Student: The target is phosphopantetheine adenylyltransferase from Alphaproteobacteria: MEKIGVYPGSFDPIHKGHIDVVNRALRFVDKLYIAVADSPHKNPLFTLNERKDMIDNEFSNSSSIEVVAFDNLLVEFAKSLNAKVIVIGLRVVSDFEYEFQMVGMNRQLNSEIETVFLMADAQRQSISSNFIRDIARLDGDISNFTTDYVSSKLKEKFNN

The starting binder is: MKYRRAYIIFDDEDGKEKVLPFVLKADPNYYVISNANGKELFRMSLDDDNKEEREQLLKAIRKLMKDPDSYKPLDDQDDLFKVFRKFSR

Computed backbone of the complex, before any changes:
């Protein structure tokens, strides 16, 4: 049976920490849905379509990866995709409690869906979309944290 | 009882990849975390305004990640999802 995974997030924007999680998750699943949360009340820097575009730019040549959007409970969305695995990236152990709350794990327990938390290595523990947005807003160098494409999109957002 | 199987995949102090398996259960008043064999490791109230309980959870997880009896090696040839035998039925 094909093992299908879901990797949820805001991806505002995607960065090297996210890319590492995607690549590592493909060791455990045959297909991975990168599920972009459609949560307008969070006032994201990039629109949903902009965020999906940046992810597609990175993974467009992979037949194992599909970018989707969701606005419902993660477990319900995962079930709709016939997913058996939810993948969560953790920068540090303290992210553990936060991710339980954010992905609704404690509200939608389902014994048929398993959760894999992937801890970042030391080099990627400091990467966050908030950090990247903050540095880019101050016209700082973000080339070590994300892709050239995402860097160009951040420059457009803050200089135009 | 509703539960979810979970795994934390991390690098130990020597850079070797490990897996810490656990089960999260919700009962009416608590989240309960158990190991792959069903032994309760930790519980916390559903009311997460208690900062001390959250700190104790994080401390417990950090301790488990440093205790070799709590986790197993992760090998590229191993099936990650075969770790739970008690909860697979």
């Amino acid at each position: 049976m094909e093992k299908i995974g879901v990797y949820p997030g805001s991806f505002d924007p995607i960065h090297k920490g996210h890319i590492d999680v995607v690549n590592r998750a493909l060791r455990f699943v045959d297909k991975l849905y990168i599920a972009v949360a459609d949560s307008p009340h969070k006032n994201p820097l990039f629109t949903l379509n902009e965020r999906k575009d940046m992810i597609d730019n990175e993974f467009s040549n992979s037949s194992s990866i599909e970018v989707v959007a969701f606005d419902n409970l993660l477990v319900e969305f995962a079930k709709s995709l016939n997913a058996k695995v939810i993948v969560i990236g953790l920068r540090v152990v303290s992210d553990f409690e936060y991710e339980f709350q954010m992905v609704g794990m404690n509200r939608q327990l389902n014994s048929e869906i398993e959760t894999v938390f992937l801890m970042a290595d030391a080099q990627r523990q400091s990467i966050s979309s908030n950090f990247i947005r903050d540095i880019a807003r101050l016209d700082g160098d973000i080339s070590n944290f994300t892709t050239d494409y995402v860097s160009s999109k951040l420059k457009e957002k803050f200089n135009n | 009882m509703k539960y979810r199987r979970a795994y934390i995949i991390f690098d130990d102090e020597d850079g070797k990849e490990k897996v810490l398996p656990f089960v999260l259960k919700a009962d009416p008043n608590y989240y309960v975390i158990s190991n792959a064999n069903g032994k309760e490791l930790f519980r916390m109230s559903l009311d997460d305004d208690n900062k001390e309980e959250r700190e104790q959870l994080l401390k417990a997880i950090r301790k488990l990640m440093k205790d070799p009896d709590s986790y197993k090696p992760l090998d590229d040839q191993d099936d990650l999802f075969k770790v739970f035998r008690k909860f697979s039925r």

Tutor: Every structure and binding change here is a computational prediction, not an observation.

Student: The first candidate substitutes F10N and Y31E in the binder. On its strands, F10 packs on target M119 and Y31 on target N106. What happens?

Tutor: The pair is predicted to be strongly deleterious, with no reliable pose. Losing two aromatic rings probably costs packing. The starting binder remains the reference.

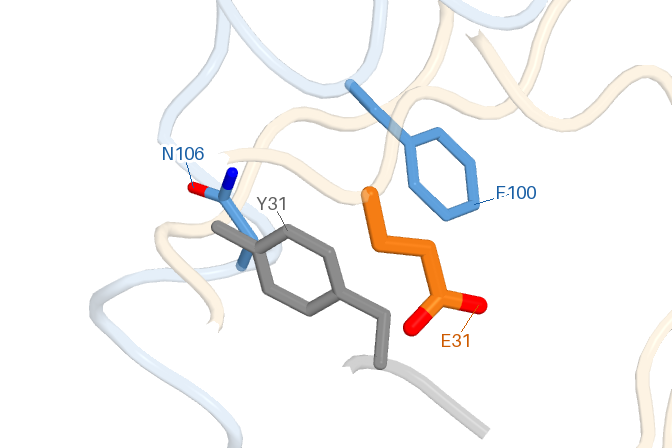
Y31E overlaid on the earlier pose near target F100 and N106, with the old side chain gray, the new orange and the target blue. The close-ups each come from a single predicted structure, whose polar contacts are dashed; the description keeps to bonds found in a majority of the models.

Student: What about Y7F with L57Y? Y7 hydrogen-bonds to target E114, and helix residue L57 touches target F96.

Tutor: The prediction is strongly deleterious. Y57 contacts target F96 and E97. F7 keeps its backbone pairing and touches target V116, but lacks the hydroxyl that bonded to E114, which may matter.

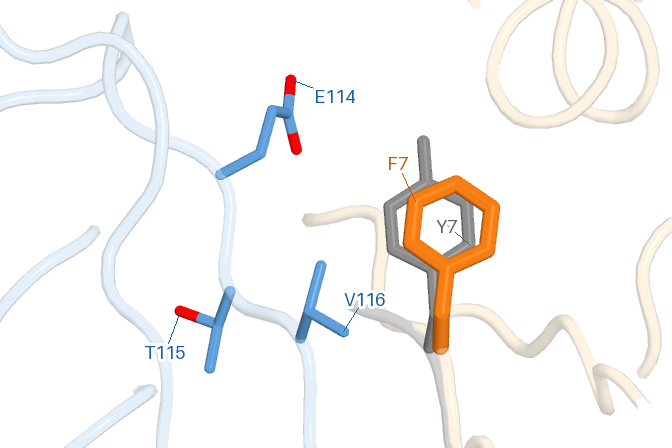
Y7F beside target E114, T115 and V116.

Student: And K2L with L24T? Loop residue K2 rests on target L109, and strand residue L24 on target F100, M105 and L109.

Tutor: Together they are predicted to be deleterious. L2 only grazes L109, and T24 retains just F100. Threonine is probably too small and polar for that hydrophobic patch.

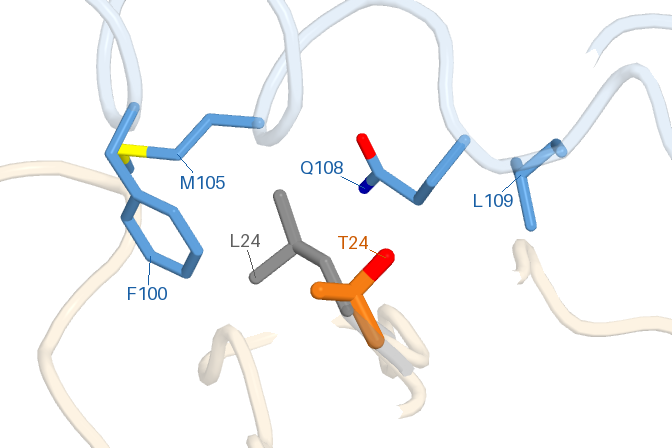
L24T with target F100, M105, Q108 and L109.

Student: How do K25M and F81Y fare? K25 skims target L109, while F81, on the second helix, packs on target K3, F28 and V85.

Tutor: They are predicted to be strongly deleterious, and the binder has no dependable placement. A hydroxyl may suit that largely nonpolar site poorly, though K25M could contribute.

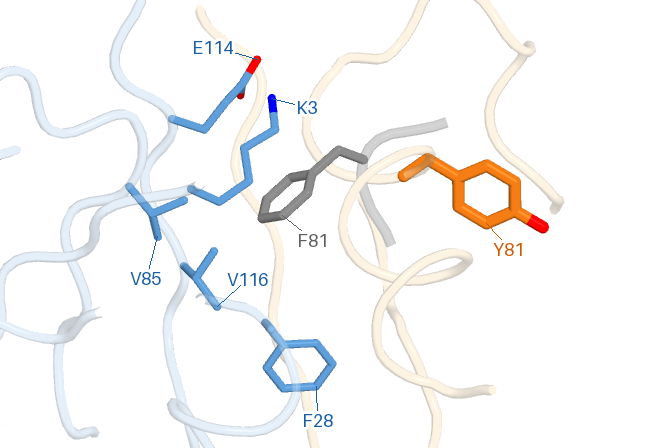
F81Y with target K3, F28, V85, E114 and V116.

Student: Suppose L24E replaces that leucine on target F100, M105 and L109, alongside A26F, where alanine brushes target N106 and L109?

Tutor: A strongly deleterious effect is predicted. F26 reaches target V103 and R107, but E24 hardly contacts anything. As with threonine, a polar group seems a poor replacement for leucine here.

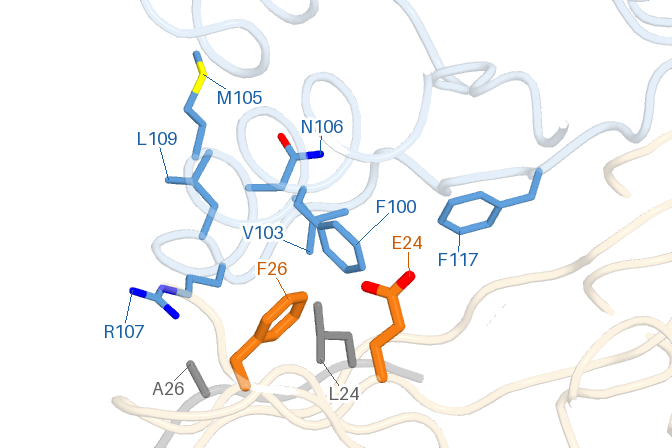
L24E and A26F around target F100, M105 and L109.

Student: What of Y3L with F10D? Y3 packs on target S111 and bonds to its backbone; F10 covers target M119.

Tutor: This candidate is predicted to be strongly deleterious, and its pose is uncertain. Aspartate is probably a poor partner for methionine, but Y3L's share is unknown.

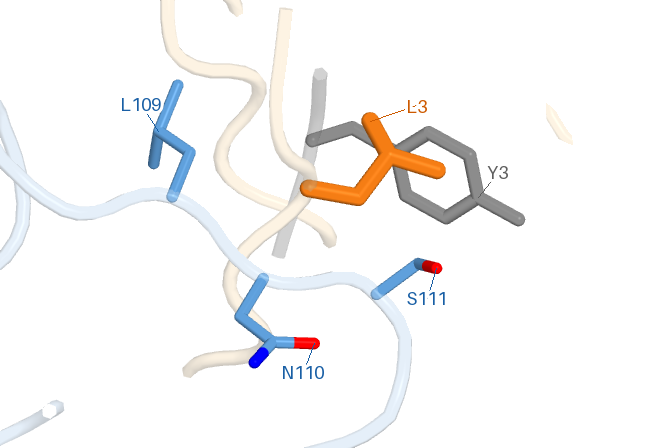
Y3L overlaid on the earlier pose near target L109, N110 and S111.

Student: L80F and F81T change neighbors on the second helix. Both old residues touch target F28, with L80 also on V116 and F81 on K3 and V85.

Tutor: The predicted effect is strongly deleterious. The binder shifts, F80 keeps only F28, and T81 has no lasting contact. Moving the ring one position apparently fails to reproduce the fit.

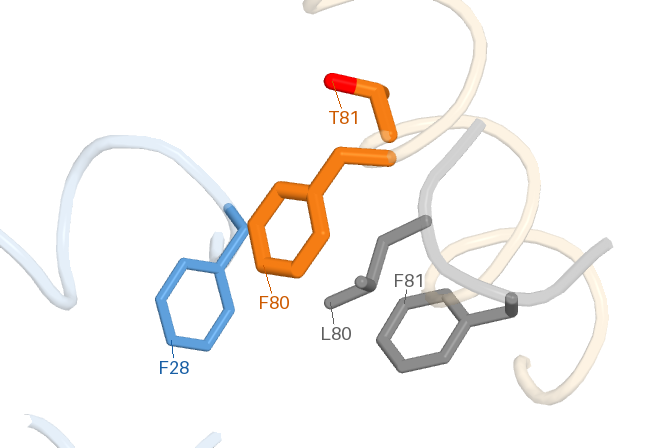
L80F and F81T beside target F28.

Student: What if F10D, at the target M119 contact, comes with L74Q, whose loop leucine touches target F28?

Tutor: It is predicted to be strongly deleterious, without a trustworthy pose. Both substitutions turn hydrophobic contacts polar, a plausible cause.

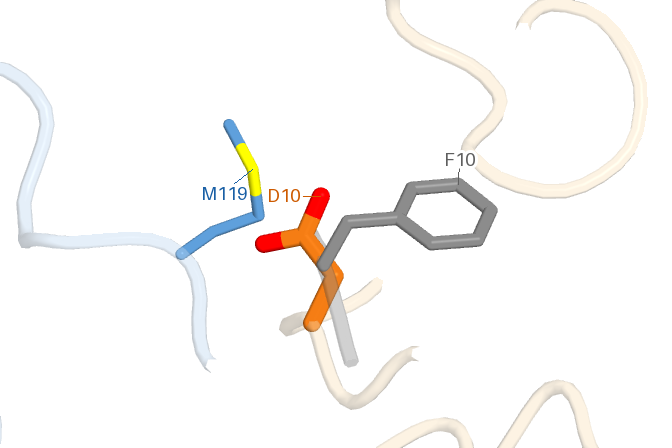
F10D beside target M119.

Student: And R4M with R5Y, on the first strand? R4 hydrogen-bonds to target T115 and the Q108 backbone; R5 forms a salt bridge with target E114.

Tutor: These are predicted to be strongly deleterious. M4 and Y5 still pack on T115 and E114 respectively, but those polar interactions vanish, as does binder Y7's bond to E114. Packing alone seems insufficient here.

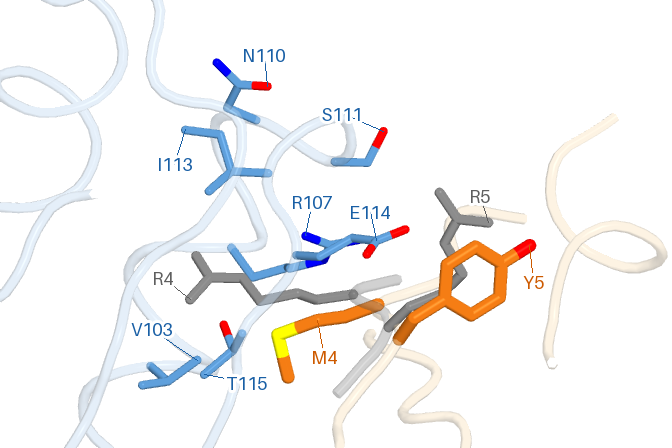
R4M and R5Y near target I113, E114 and T115.

Student: How about R5D, at that same E114 salt bridge, with M65L, whose helical methionine touches target V93?

Tutor: Strongly deleterious is the prediction, and no convincing pose emerges. Aspartate would face the negatively charged E114, so repulsion is a reasonable guess.

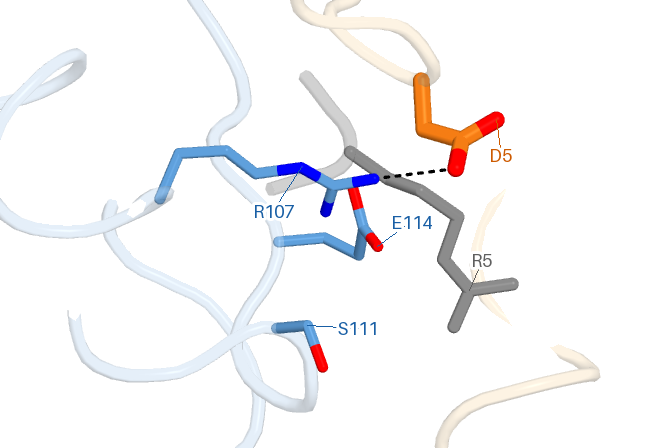
R5D with target R107, S111 and E114.

Student: What do K2Q and M65Q do? The old residues contact target L109 and V93 respectively.

Tutor: They are predicted to be strongly deleterious, leaving the pose unresolved. Glutamine may suit valine poorly, but leucine at 65 also came in a losing pair, so polarity alone is an incomplete explanation.

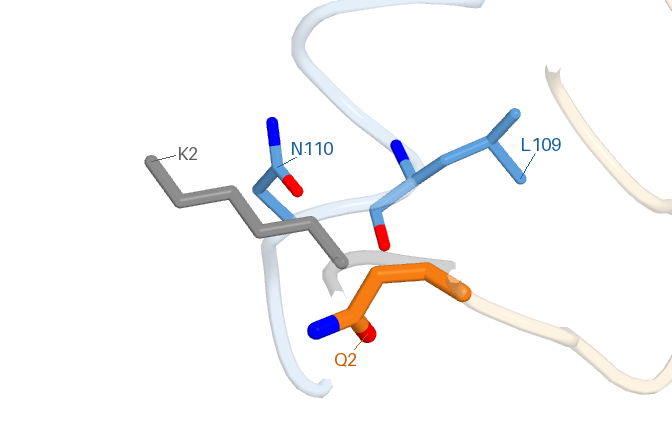
K2Q beside target L109 and N110.

Student: Now take Y7F with R62K. Y7 bonds to target E114, and helix residue R62 lies against target V93.

Tutor: The combination is predicted to be strongly deleterious. K62 keeps V93, while F7 again loses the E114 bond. Two losses sharing Y7F suggest the hydroxyl matters, though it is never removed alone.

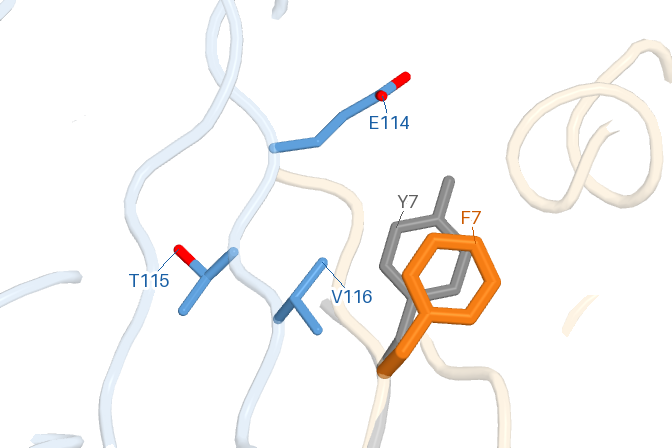
Y7F with target E114, T115 and V116.

Student: And Y3Q with F22W? Y3 contacts target S111, and F22, on the second strand, packs on target F96 and F117.

Tutor: The outcome is predicted to be strongly deleterious, with no credible pose. Tryptophan might crowd the two target rings, or losing Y3 might be responsible.

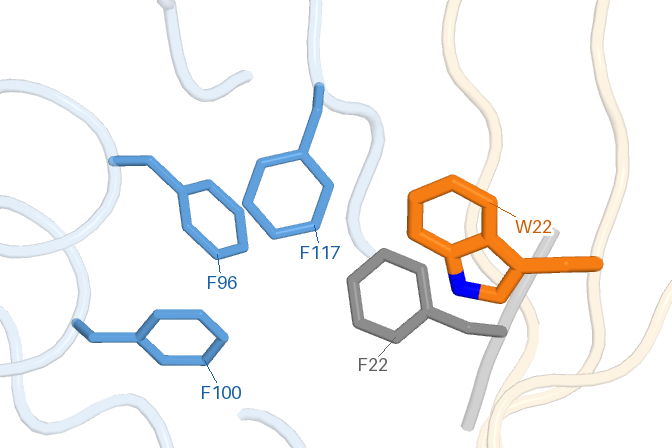
F22W among target F96, F100 and F117.

Student: What about I9V with D11Y, on the first strand? I9 packs on target F28, V116 and L118, and D11 grazes target D121.

Tutor: This pair is predicted to be beneficial and becomes the reference. V9 keeps its backbone bonds to target F117 and M119 but packs only on L118. Y11 packs on target R24, A120 and D121, and binder E17 gains a salt bridge to R24. Replacing an acid near D121 with a broad ring plausibly helps, although neither substitution is isolated.

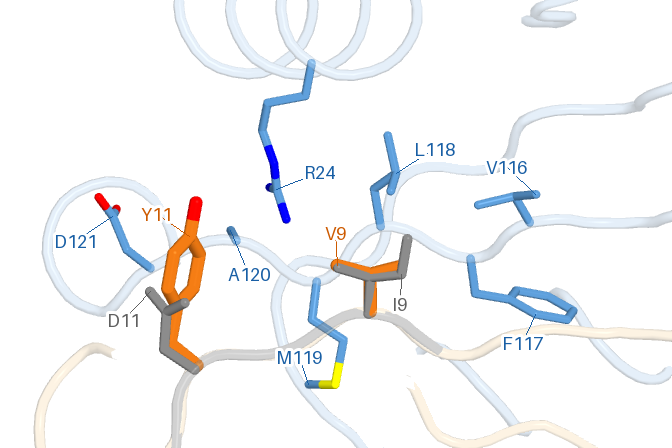
I9V and D11Y near target R24, L118, A120 and D121.

Student: On that reference, how do L58N and L80T fare? Helix residue L58 touches target V93, S94 and E97; L80 touches target F28 and V116.

Tutor: They are predicted to be deleterious. N58 retains only V93, and T80 has no persistent contact. Both helices probably need more hydrophobic bulk than these provide.

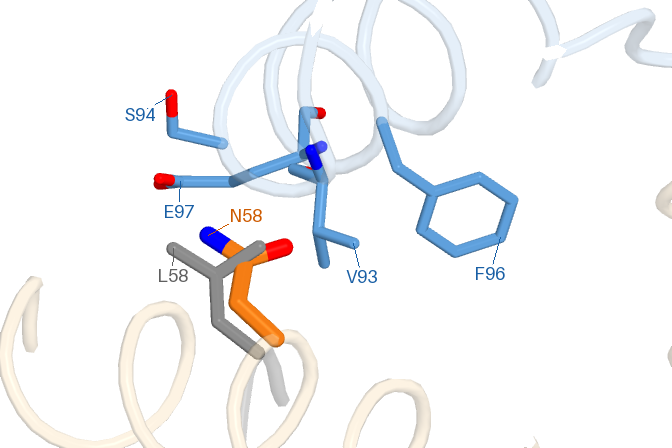
L58N with target V93, S94, F96 and E97.

Student: And R4T with F10W? R4 bonds to target Q108 and T115, and F10 packs on target M119.

Tutor: The model predicts a strongly deleterious change. T4 touches target L109 but loses both bonds. W10 keeps M119, while binder L74 and F81 lose target F28. Threonine may be too short, and position 10 may need phenylalanine's shape as well as its hydrophobicity.

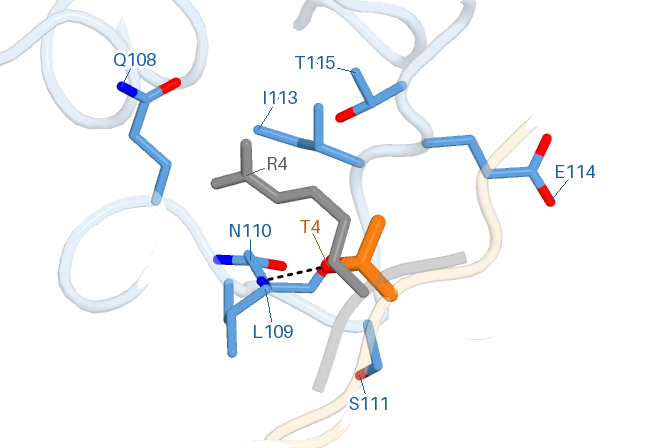
R4T near target Q108, L109 and T115.

Student: What if R4Q replaces that arginine bonded to target Q108 and T115, along with K59D, at a helix position with no regular target contact?

Tutor: That is predicted to be beneficial, giving a new reference. Q4 packs on target I113 and keeps the T115 hydrogen bond that methionine and threonine lost, so this bond may matter more than the charge. D59 stays off the target, and contacts cannot explain any part it plays.

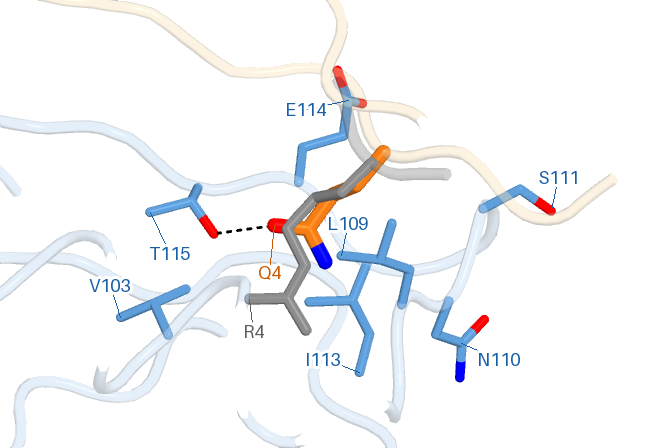
R4Q near target I113, E114 and T115.

Student: How about I33L with F84R? Strand residue I33 skims target F100, and helix residue F84 has no stable target contact.

Tutor: A deleterious effect is predicted. L33 loses its touch, and R84 forms a salt bridge with target E114, but binder F81 loses target F28 and V116. The new bridge apparently cannot repay that packing.

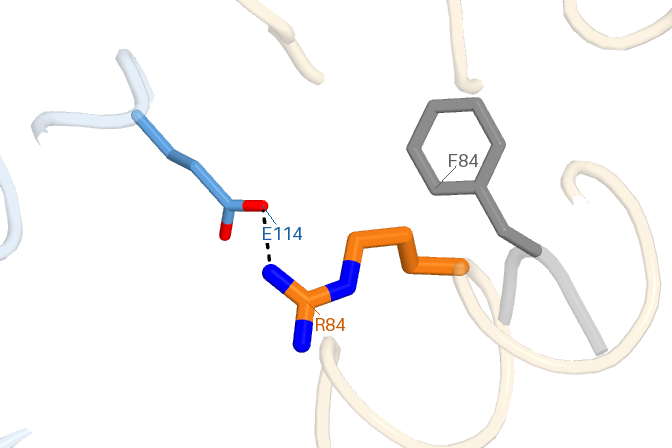
F84R beside target E114.

Student: Which design is best overall?

Tutor: The reference carrying R4Q, I9V, D11Y and K59D, predicted to bind far better than the start: MKYQRAYIVFYDEDGKEKVLPFVLKADPNYYVISNANGKELFRMSLDDDNKEEREQLLDAIRKLMKDPDSYKPLDDQDDLFKVFRKFSR

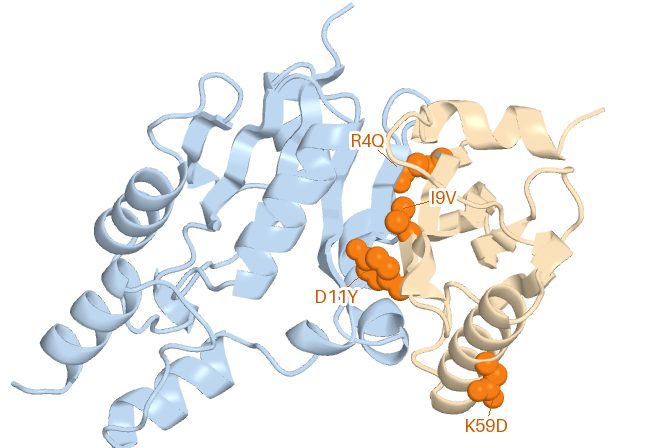
The final complex, with the target pale blue, the binder pale orange and substituted side chains as orange spheres.

Student: What does this target want from a binder?

Tutor: The predictions favor a binder strand pairing with the target backbone at T115, F117 and M119. Along it, they favor Q4 bonding to target T115, R5 and the Y7 hydroxyl beside target E114, F10 on target M119, and Y11 against target R24, with V9 tolerated.

They also favor hydrophobic cover: binder I8, F22, L24 and L57 around target F96, F100 and F117; binder L58, I61 and M65 on target V93; and binder L74, L80 and F81 on target F28. Acidic binder residues E17 and D76 meet target R27.

They disfavor polar or charged replacements on those hydrophobic patches, larger rings at binder positions 10, 22 and 81, and an acid facing target E114. Because substitutions come in pairs, each single-position preference remains an inference.